Mutating a minibinder against an EthD family reductase

The surface covered by the binder consisted mainly of two helices, a loop and neighbouring strand residues on an EthD family reductase from Actinomycetes. It combined hydrophobic side chains, charged groups and exposed backbone. All structures and outcomes here were computed by structure prediction, and none was measured in an assay.

Target sequence: MVRFLVVYETPTDPAAFDEHYRQVHIPLAKKLPGLRRYTVSRDVAALRGEPFYLVAELDWDDMDALRAAFASPEGQATARDIAELVPDGGIRSMIFELNDA

Starting binder, 83 residues: SKSFKEYIREETGIEDEGKLQALDNFNEAAKEFFSKSKDLKKILSQLRIVASFLIFADNIDPNNKEVLIQMEKIIDKQIKLHQ

The binder's third helix ran along the site, with F53, F56 and A57 around the target's F70 at one end and K42, S45 and Q46 by the target's P87 loop at the other. Its second helix faced the target's Q76, R80 and E84. Each step mutated the current lead, initially the starting binder, and was compared with it.

Step 1 combined F33S in the second helix with V50I in the third. Both original residues packed against the target's R80, and F33 also against A83. Carrying these mutations, the binder was predicted to bind far more weakly. No reliable pose emerged. Serine may have left a gap where the ring had been, or isoleucine may have crowded the target's R80.

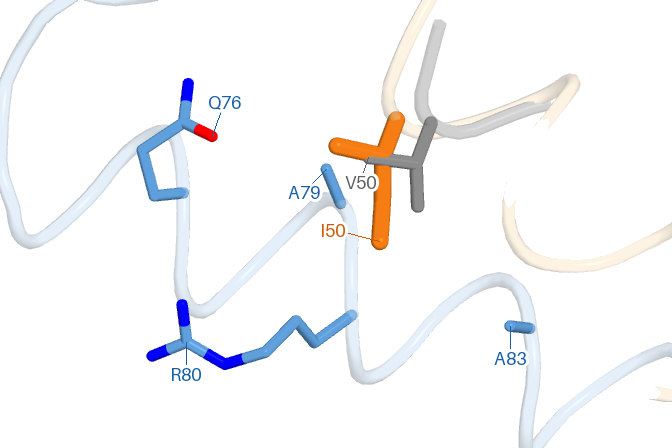
V50I near the target's Q76, A79, R80 and A83, with the old side chain gray, the new one orange and target residues blue. Dashes in these pictures mark polar contacts in a single prediction; only those that persist from model to model count as bonds in the text.

Step 2 made E32Y, K42V, F53K and N59W. E32 formed a salt bridge with the target's R80, K42 lay against its P87, F53 nestled among its F4, F70, A79 and I82, and N59 hydrogen-bonded to its R67. The set seemed highly unfavorable to predicted binding. The model could not place the binder with confidence. Putting a charge in a hydrophobic patch was a plausible cause, though the lost salt bridge or either other change could have contributed.

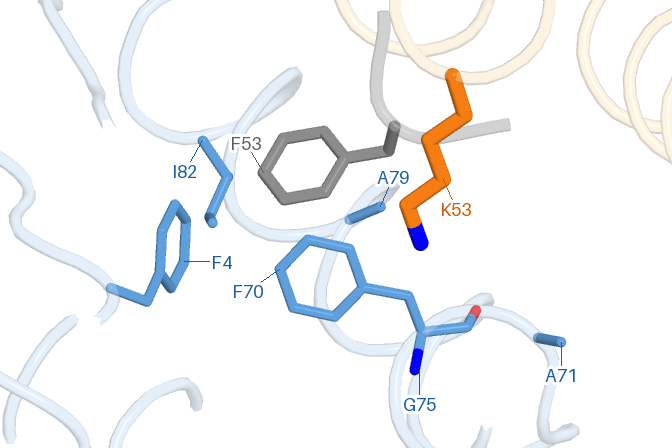
F53K laid onto the earlier pose, near the target's F4, F70, A79 and I82.

Step 3 paired K42F with A57H. K42 rested on the target's P87, and the methyl group of A57 on its F70 and A71. The predicted outcome was a large loss of affinity. The docking became uncertain, perhaps because a site fitted to alanine had no room for a ring, although K42F was not tested separately.

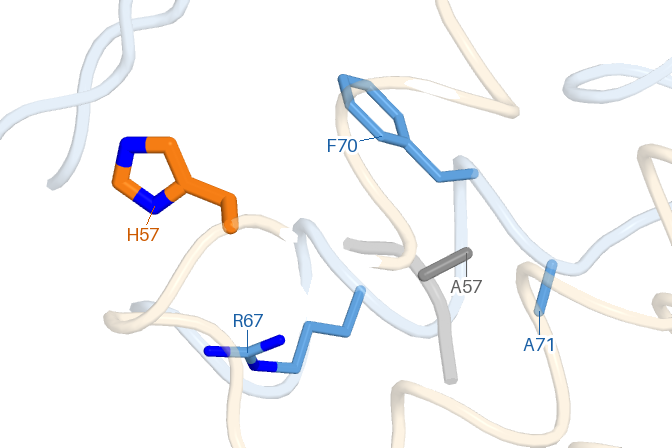
A57H laid onto the earlier pose, beside the target's R67, F70 and A71.

Step 4 introduced Q46M and F56W. Q46 hydrogen-bonded to the backbone of the target's A83 and packed on A83 and P87. F56 sat among the target's M63, L66, R67, F70 and I95, with a backbone hydrogen bond to R67. The modelled variant was probably a much weaker binder, and it had no dependable pose. Methionine could not donate the side-chain hydrogen bond, and tryptophan may have been too large for the pocket.

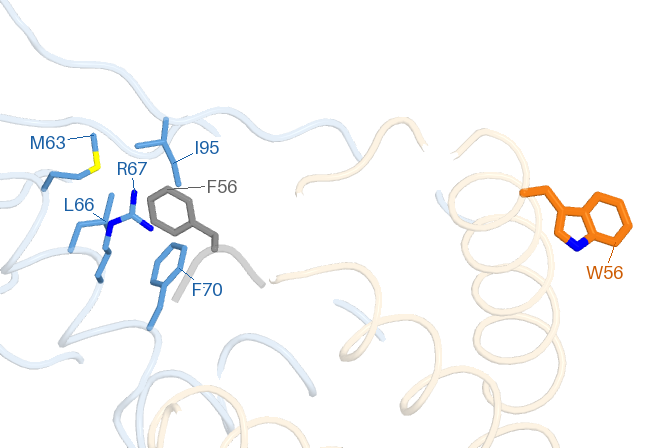
F56W laid onto the earlier pose, among the target's M63, L66, R67, F70 and I95.

Step 5 tried K36D and F56I. K36, in the second helix, made a salt bridge with the target's E84, while F56 occupied the pocket by the target's F70. Together the mutations appeared very damaging to computed binding. No clear binding mode remained. Aspartate may have repelled the target's E84, and branched isoleucine may have filled the pocket less well than a flat ring.

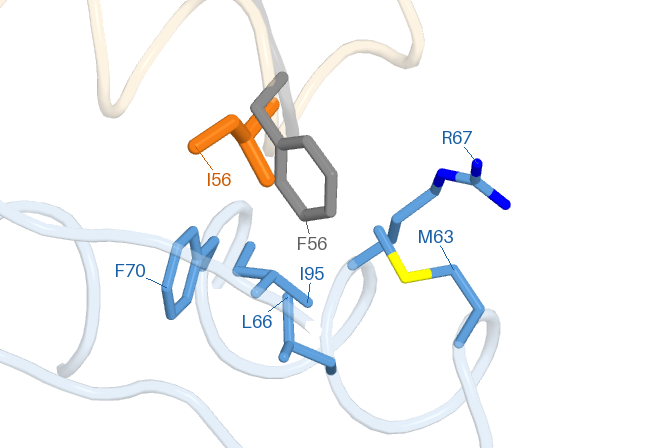
F56I with the target's M63, L66, R67, F70 and I95.

Step 6 brought N25S, in the second helix, and F56Y. N25 packed against the target's Q76, and F56 against the pocket walls from M63 to I95. The prediction was a steep drop in affinity. The complex was too uncertain to give contacts. Tyrosine's hydroxyl might have been costly in hydrophobic surroundings, but shortening N25 could also have mattered.

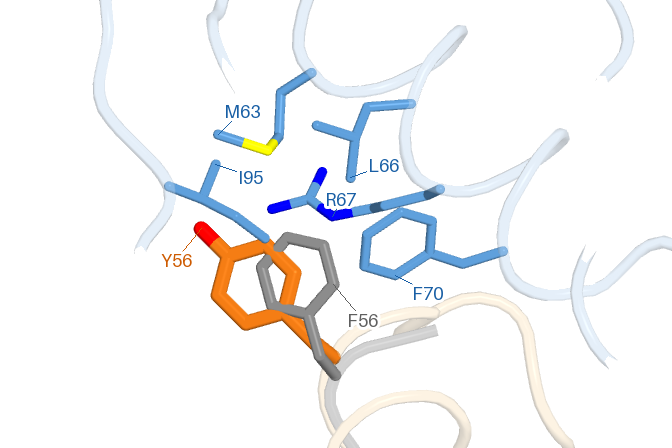
F56Y with the target's M63, L66, R67, F70 and I95.

Step 7 combined A29K, F33N, Q46E and F53Y. A29 only grazed the target's R80, F33 covered its R80 and A83, Q46 bonded to its A83 backbone, and F53 lay in the patch by its F70. With these changes, the binder was expected to be far weaker. No trustworthy pose was found. Possible causes included a positive charge beside the target's R80, more polar groups at both phenylalanine sites, and a glutamate unable to donate the hydrogen bond.

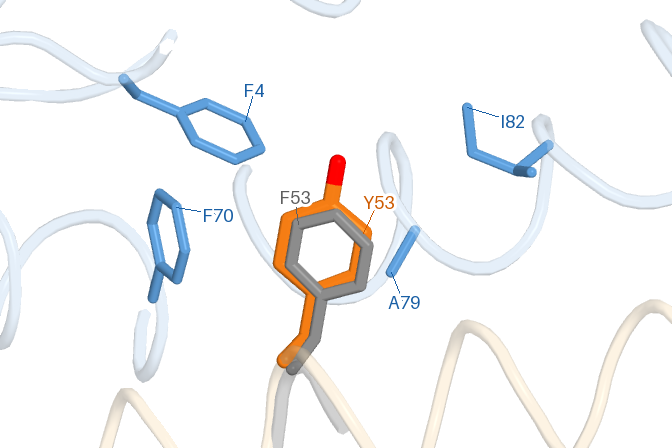
F53Y near the target's F4, F70, A79 and I82.

Step 8 made E28D and Q46L. E28, in the second helix, had only marginal contact with the target's R80, whereas Q46 both packed on and hydrogen-bonded to its A83. The pair seemed strongly unfavorable to modelled binding. The binder had no well-defined placement. Since E28D was a conservative change at the periphery, the loss of the polar group at position 46 was the likelier explanation.

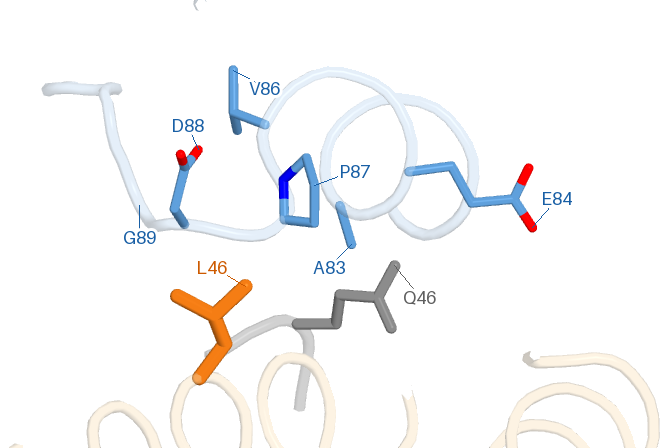
Q46L laid onto the earlier pose, near the target's A83, E84 and P87.

Step 9 tested S45L and A57Y. S45 hydrogen-bonded to the backbone of the target's P87 and G89, and A57 fitted against its F70 and A71. The computed result was a large fall in affinity, with no convincing pose. Both mutations put bulk where a small residue had approached the target closely, and leucine also lacked serine's hydroxyl, so either could have been responsible.

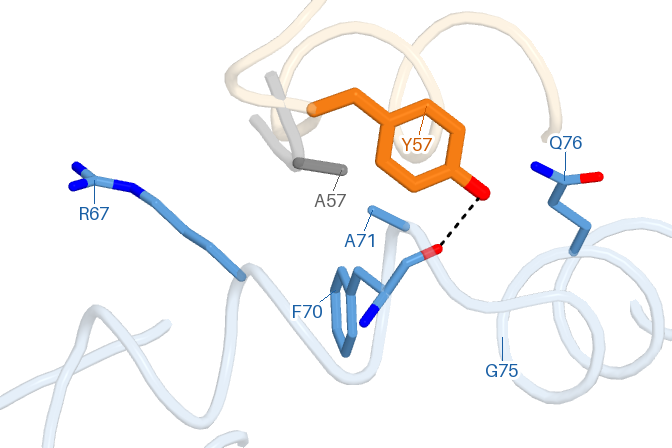
A57Y near the target's R67, F70, A71 and Q76.

Step 10 paired K42R with S45V. Both original residues met the target's loop, K42 by packing on P87 and S45 through its hydrogen bonds. So mutated, the binder was predicted to be weaker. The pose shifted: V45 packed on the target's G89 without hydrogen bonding, and R42 only brushed its A83, E84 and P87. The binder's K41 gained a salt bridge to the target's D88 and I49 reached its A79, but E32 and N25 lost their contacts with the target's R80 and Q76. The hydroxyl may have helped hold the helix in register.

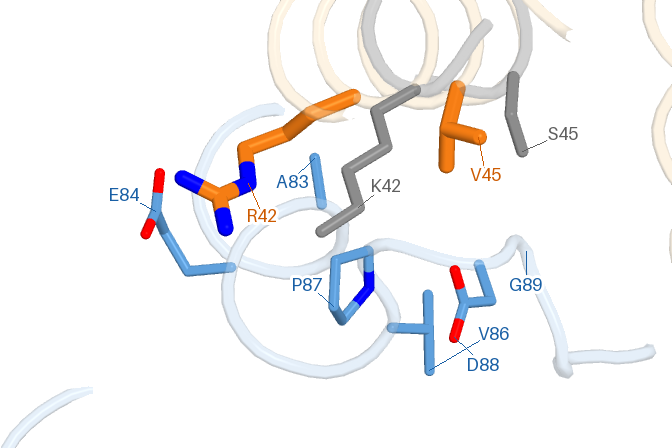
S45V and K42R along the target's A83, E84 and V86 to G89.

Step 11 introduced Q46R and D58Y, both in the third helix. Q46 held the target's A83 backbone and touched its P87, while D58 had no steady contact. The pair appeared highly favorable to predicted binding, and the variant became the current lead. R46 packed on the target's A83 and E84 and hydrogen-bonded to the backbone of both. Y58 packed on the target's A71, and F33 extended its contact to the target's E84. Arginine's hydrogen bonding and tyrosine's added surface were both plausible sources of the gain.

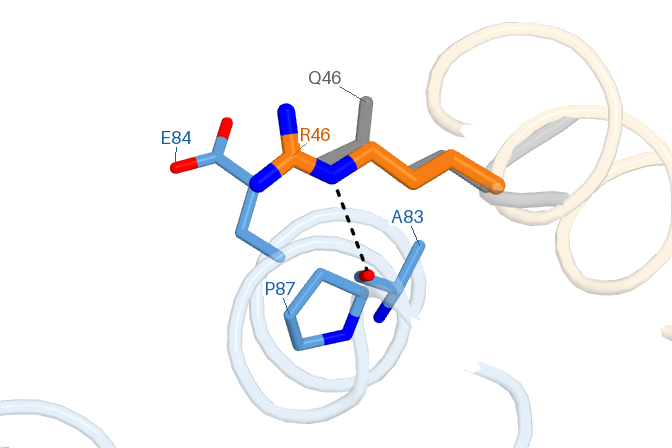
Q46R beside the target's A83, E84 and P87.

Step 12 made F53V and F56Y. In the current lead, F53 packed on the target's F70 and A79, and F56 still filled its pocket. The predicted outcome was a large loss of affinity. Both replacements kept the same partners, so the contacts did not explain the result. Valine may have packed less fully, or the tyrosine hydroxyl may have been poorly accommodated, as suspected in step 6.

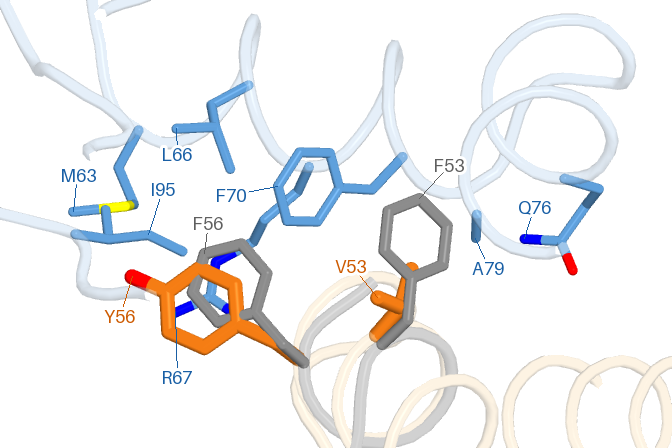
F56Y and F53V near the target's M63, L66, R67, F70, A79 and I95.

Step 13 combined the reversion R46Q with S52D and I55L in the third helix and N64D in the following loop. R46 engaged the target's A83 and E84, and the other three had no steady contact. Carrying this set, the binder was probably stronger, according to the prediction, and it became the current lead. Q46 kept its hydrogen bond and packing with the target's A83, but neither it nor F33 now packed on the target's E84. D52, L55 and D64 made no lasting contact, leaving the gain unexplained by the interface. Arginine was evidently dispensable here, which suggested that Y58 had mattered in step 11.

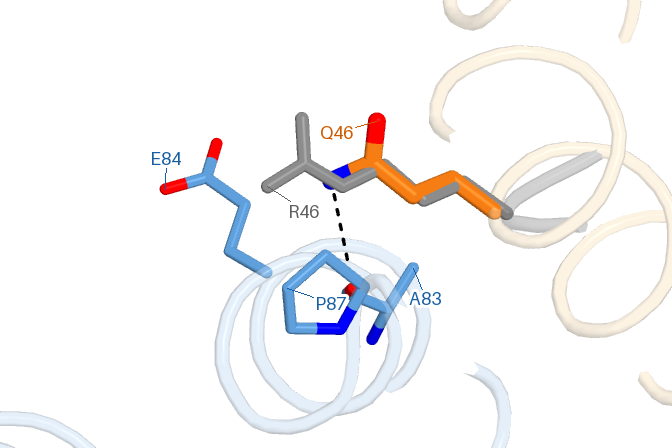
R46Q beside the target's A83, E84 and P87.

Step 14 tried T12S in the first helix and I69K in the fourth, where neither original residue steadily touched the target. The pair seemed inconsequential for computed binding and was not kept. The new residues also stayed off the interface, which probably explained the tolerance. Q46 regained packing on the target's P87 without evident benefit.

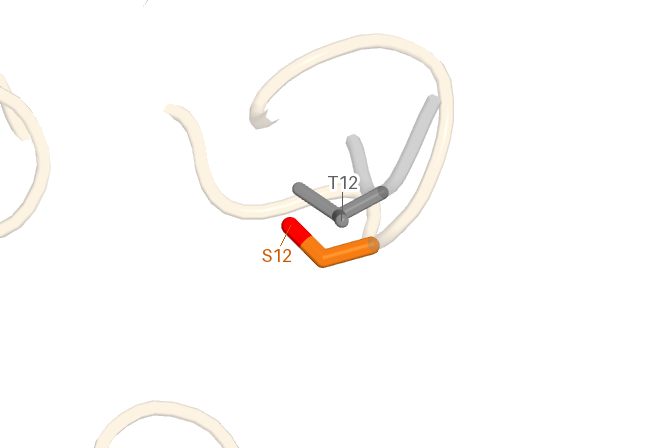
T12S, with no target residue near enough to be drawn.

Step 15 made A29G, K36D, S45I and V50N. A29 skimmed the target's R80, K36 paired with its E84, S45 bonded to its loop backbone, and V50 packed on its R80. The prediction was a loss of affinity. D36 lost contact, although K42 took over the salt bridge to the target's E84. I45 packed on the target's D88 and G89 without hydrogen bonds, N50 only grazed its Q76, A79 and R80, and G29 remained marginal. Lost hydrogen bonds, looser packing and glycine's poor helix propensity could all have contributed.

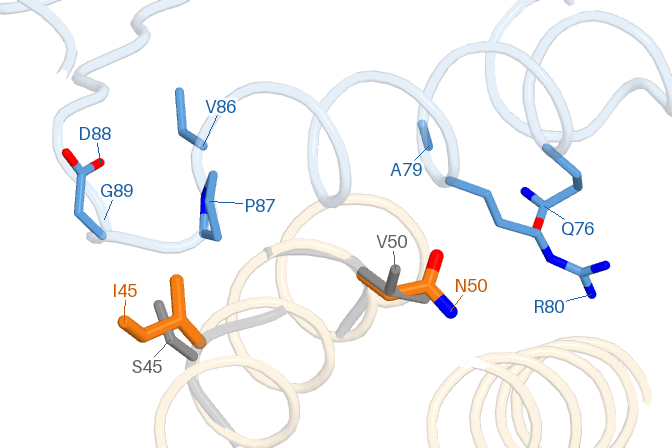
S45I and V50N near the target's Q76, A79, R80 and V86 to G89.

Step 16 paired L54A, in the third helix, with I69K. L54 made only glancing contact with the target's Q76, and I69 had no steady partner. With both changes, the binder was expected to bind about as well as the current lead, which was retained. Neither new residue held a contact, while N25 gained a hydrogen bond to the target's Q76 and Q46 packed on its P87. The leucine apparently contributed little.

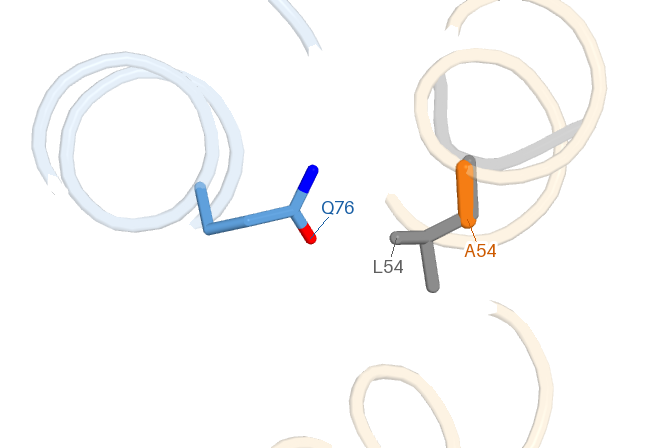
L54A near the target's Q76.

Step 17 combined T12S and L54A, at one position away from the target and another just reaching its Q76. This pair seemed to make little difference to predicted binding and was not adopted. S12 and A54 had no steady contacts, and Q46 again touched the target's P87. The result fitted the view that both positions lay outside the core interface.

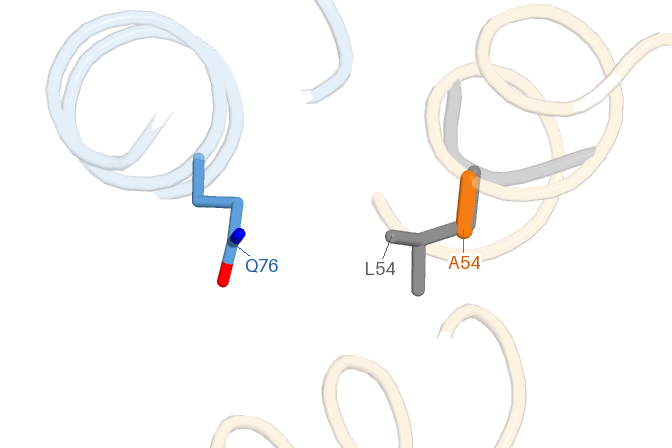
L54A and the target's Q76.

Step 18 made D24S, in the second helix, with L54A. D24 had no steady partner, and L54 lay at the edge of the target's Q76. The computed outcome was essentially no change in affinity, so the current lead stood. Neither replacement engaged the target. N25 hydrogen-bonded to the target's Q76, but that bond apparently added little.

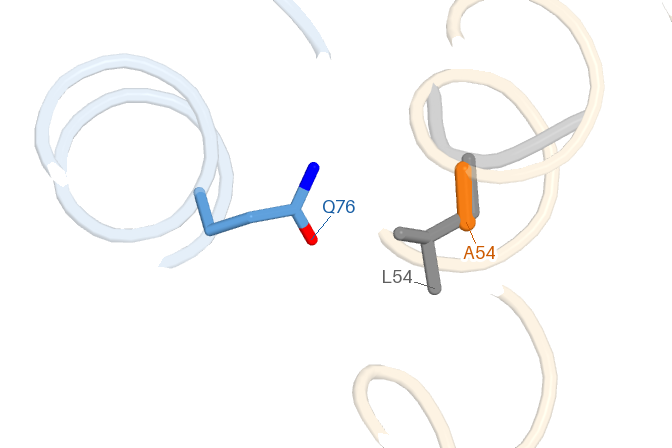
L54A beside the target's Q76.

Step 19 introduced Q46N, I49V, L54D and N59Y. Q46 bonded to the target's A83, I49 packed on its A83 and I91, L54 brushed its Q76, and N59 bonded to and packed on its R67. Carrying these, the binder was predicted to be far weaker. N46 kept its contacts, but V49 packed on the target's I82 instead, and S45 lost its bond to the target's P87. Y59 still packed on the target's R67 but hydrogen-bonded to the target's D64. D54 and N25 both bonded to the target's Q76. The shorter residues at 46 and 49 may have disturbed the fit near the loop, though no mutation was isolated.

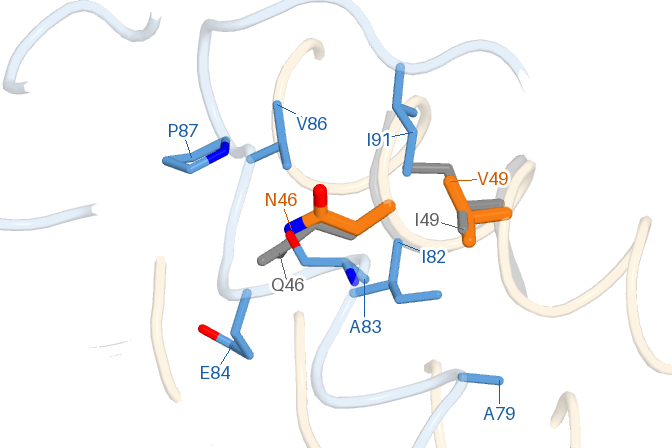
I49V and Q46N near the target's I82, A83, E84, P87 and I91.

The best design overall came from step 13. It differed from the start by S52D, I55L, D58Y and N64D, had a confidently modelled interface, and was predicted to bind far better.

Final binder: SKSFKEYIREETGIEDEGKLQALDNFNEAAKEFFSKSKDLKKILSQLRIVADFLLFAYNIDPNDKEVLIQMEKIIDKQIKLHQ

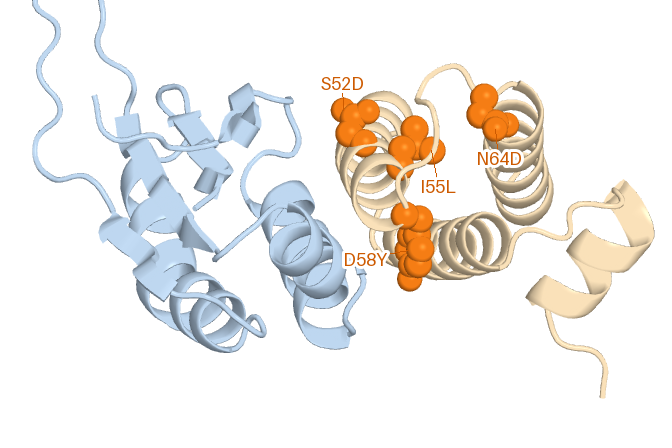
The final complex, with the target pale blue, the binder pale orange and side chains that differ from the start as orange spheres.

For this target, the predictions favored a hydrophobic core of F56 in the pocket formed by the target's M63, L66, R67, F70 and I95, with F53 on its F70 and A79 and a small A57 against its F70 and A71. They favored Y58, the only retained mutation with a steady contact, on the target's A71. Near the target's loop, they favored serine at 45 and a long hydrogen-bond donor, glutamine or arginine, at 46. The best design also kept nonpolar F33, I49 and V50 along the target's R80, A83 and I91, and K42 on its P87. Around these, E32 and K36 complemented the target's R80 and E84, and N25 and N59 met its Q76 and R67.

The predictions argued against replacing the interface phenylalanines, even with other aromatics, and against rings at 57, hydrophobic residues at 45, a charge reversal at 36, or nonpolar, acidic or shorter residues at 46. These mutations all came in combinations, so their individual costs remained inferences. S12, S24, A54 and K69 were tolerated in the binder but brought no predicted gain.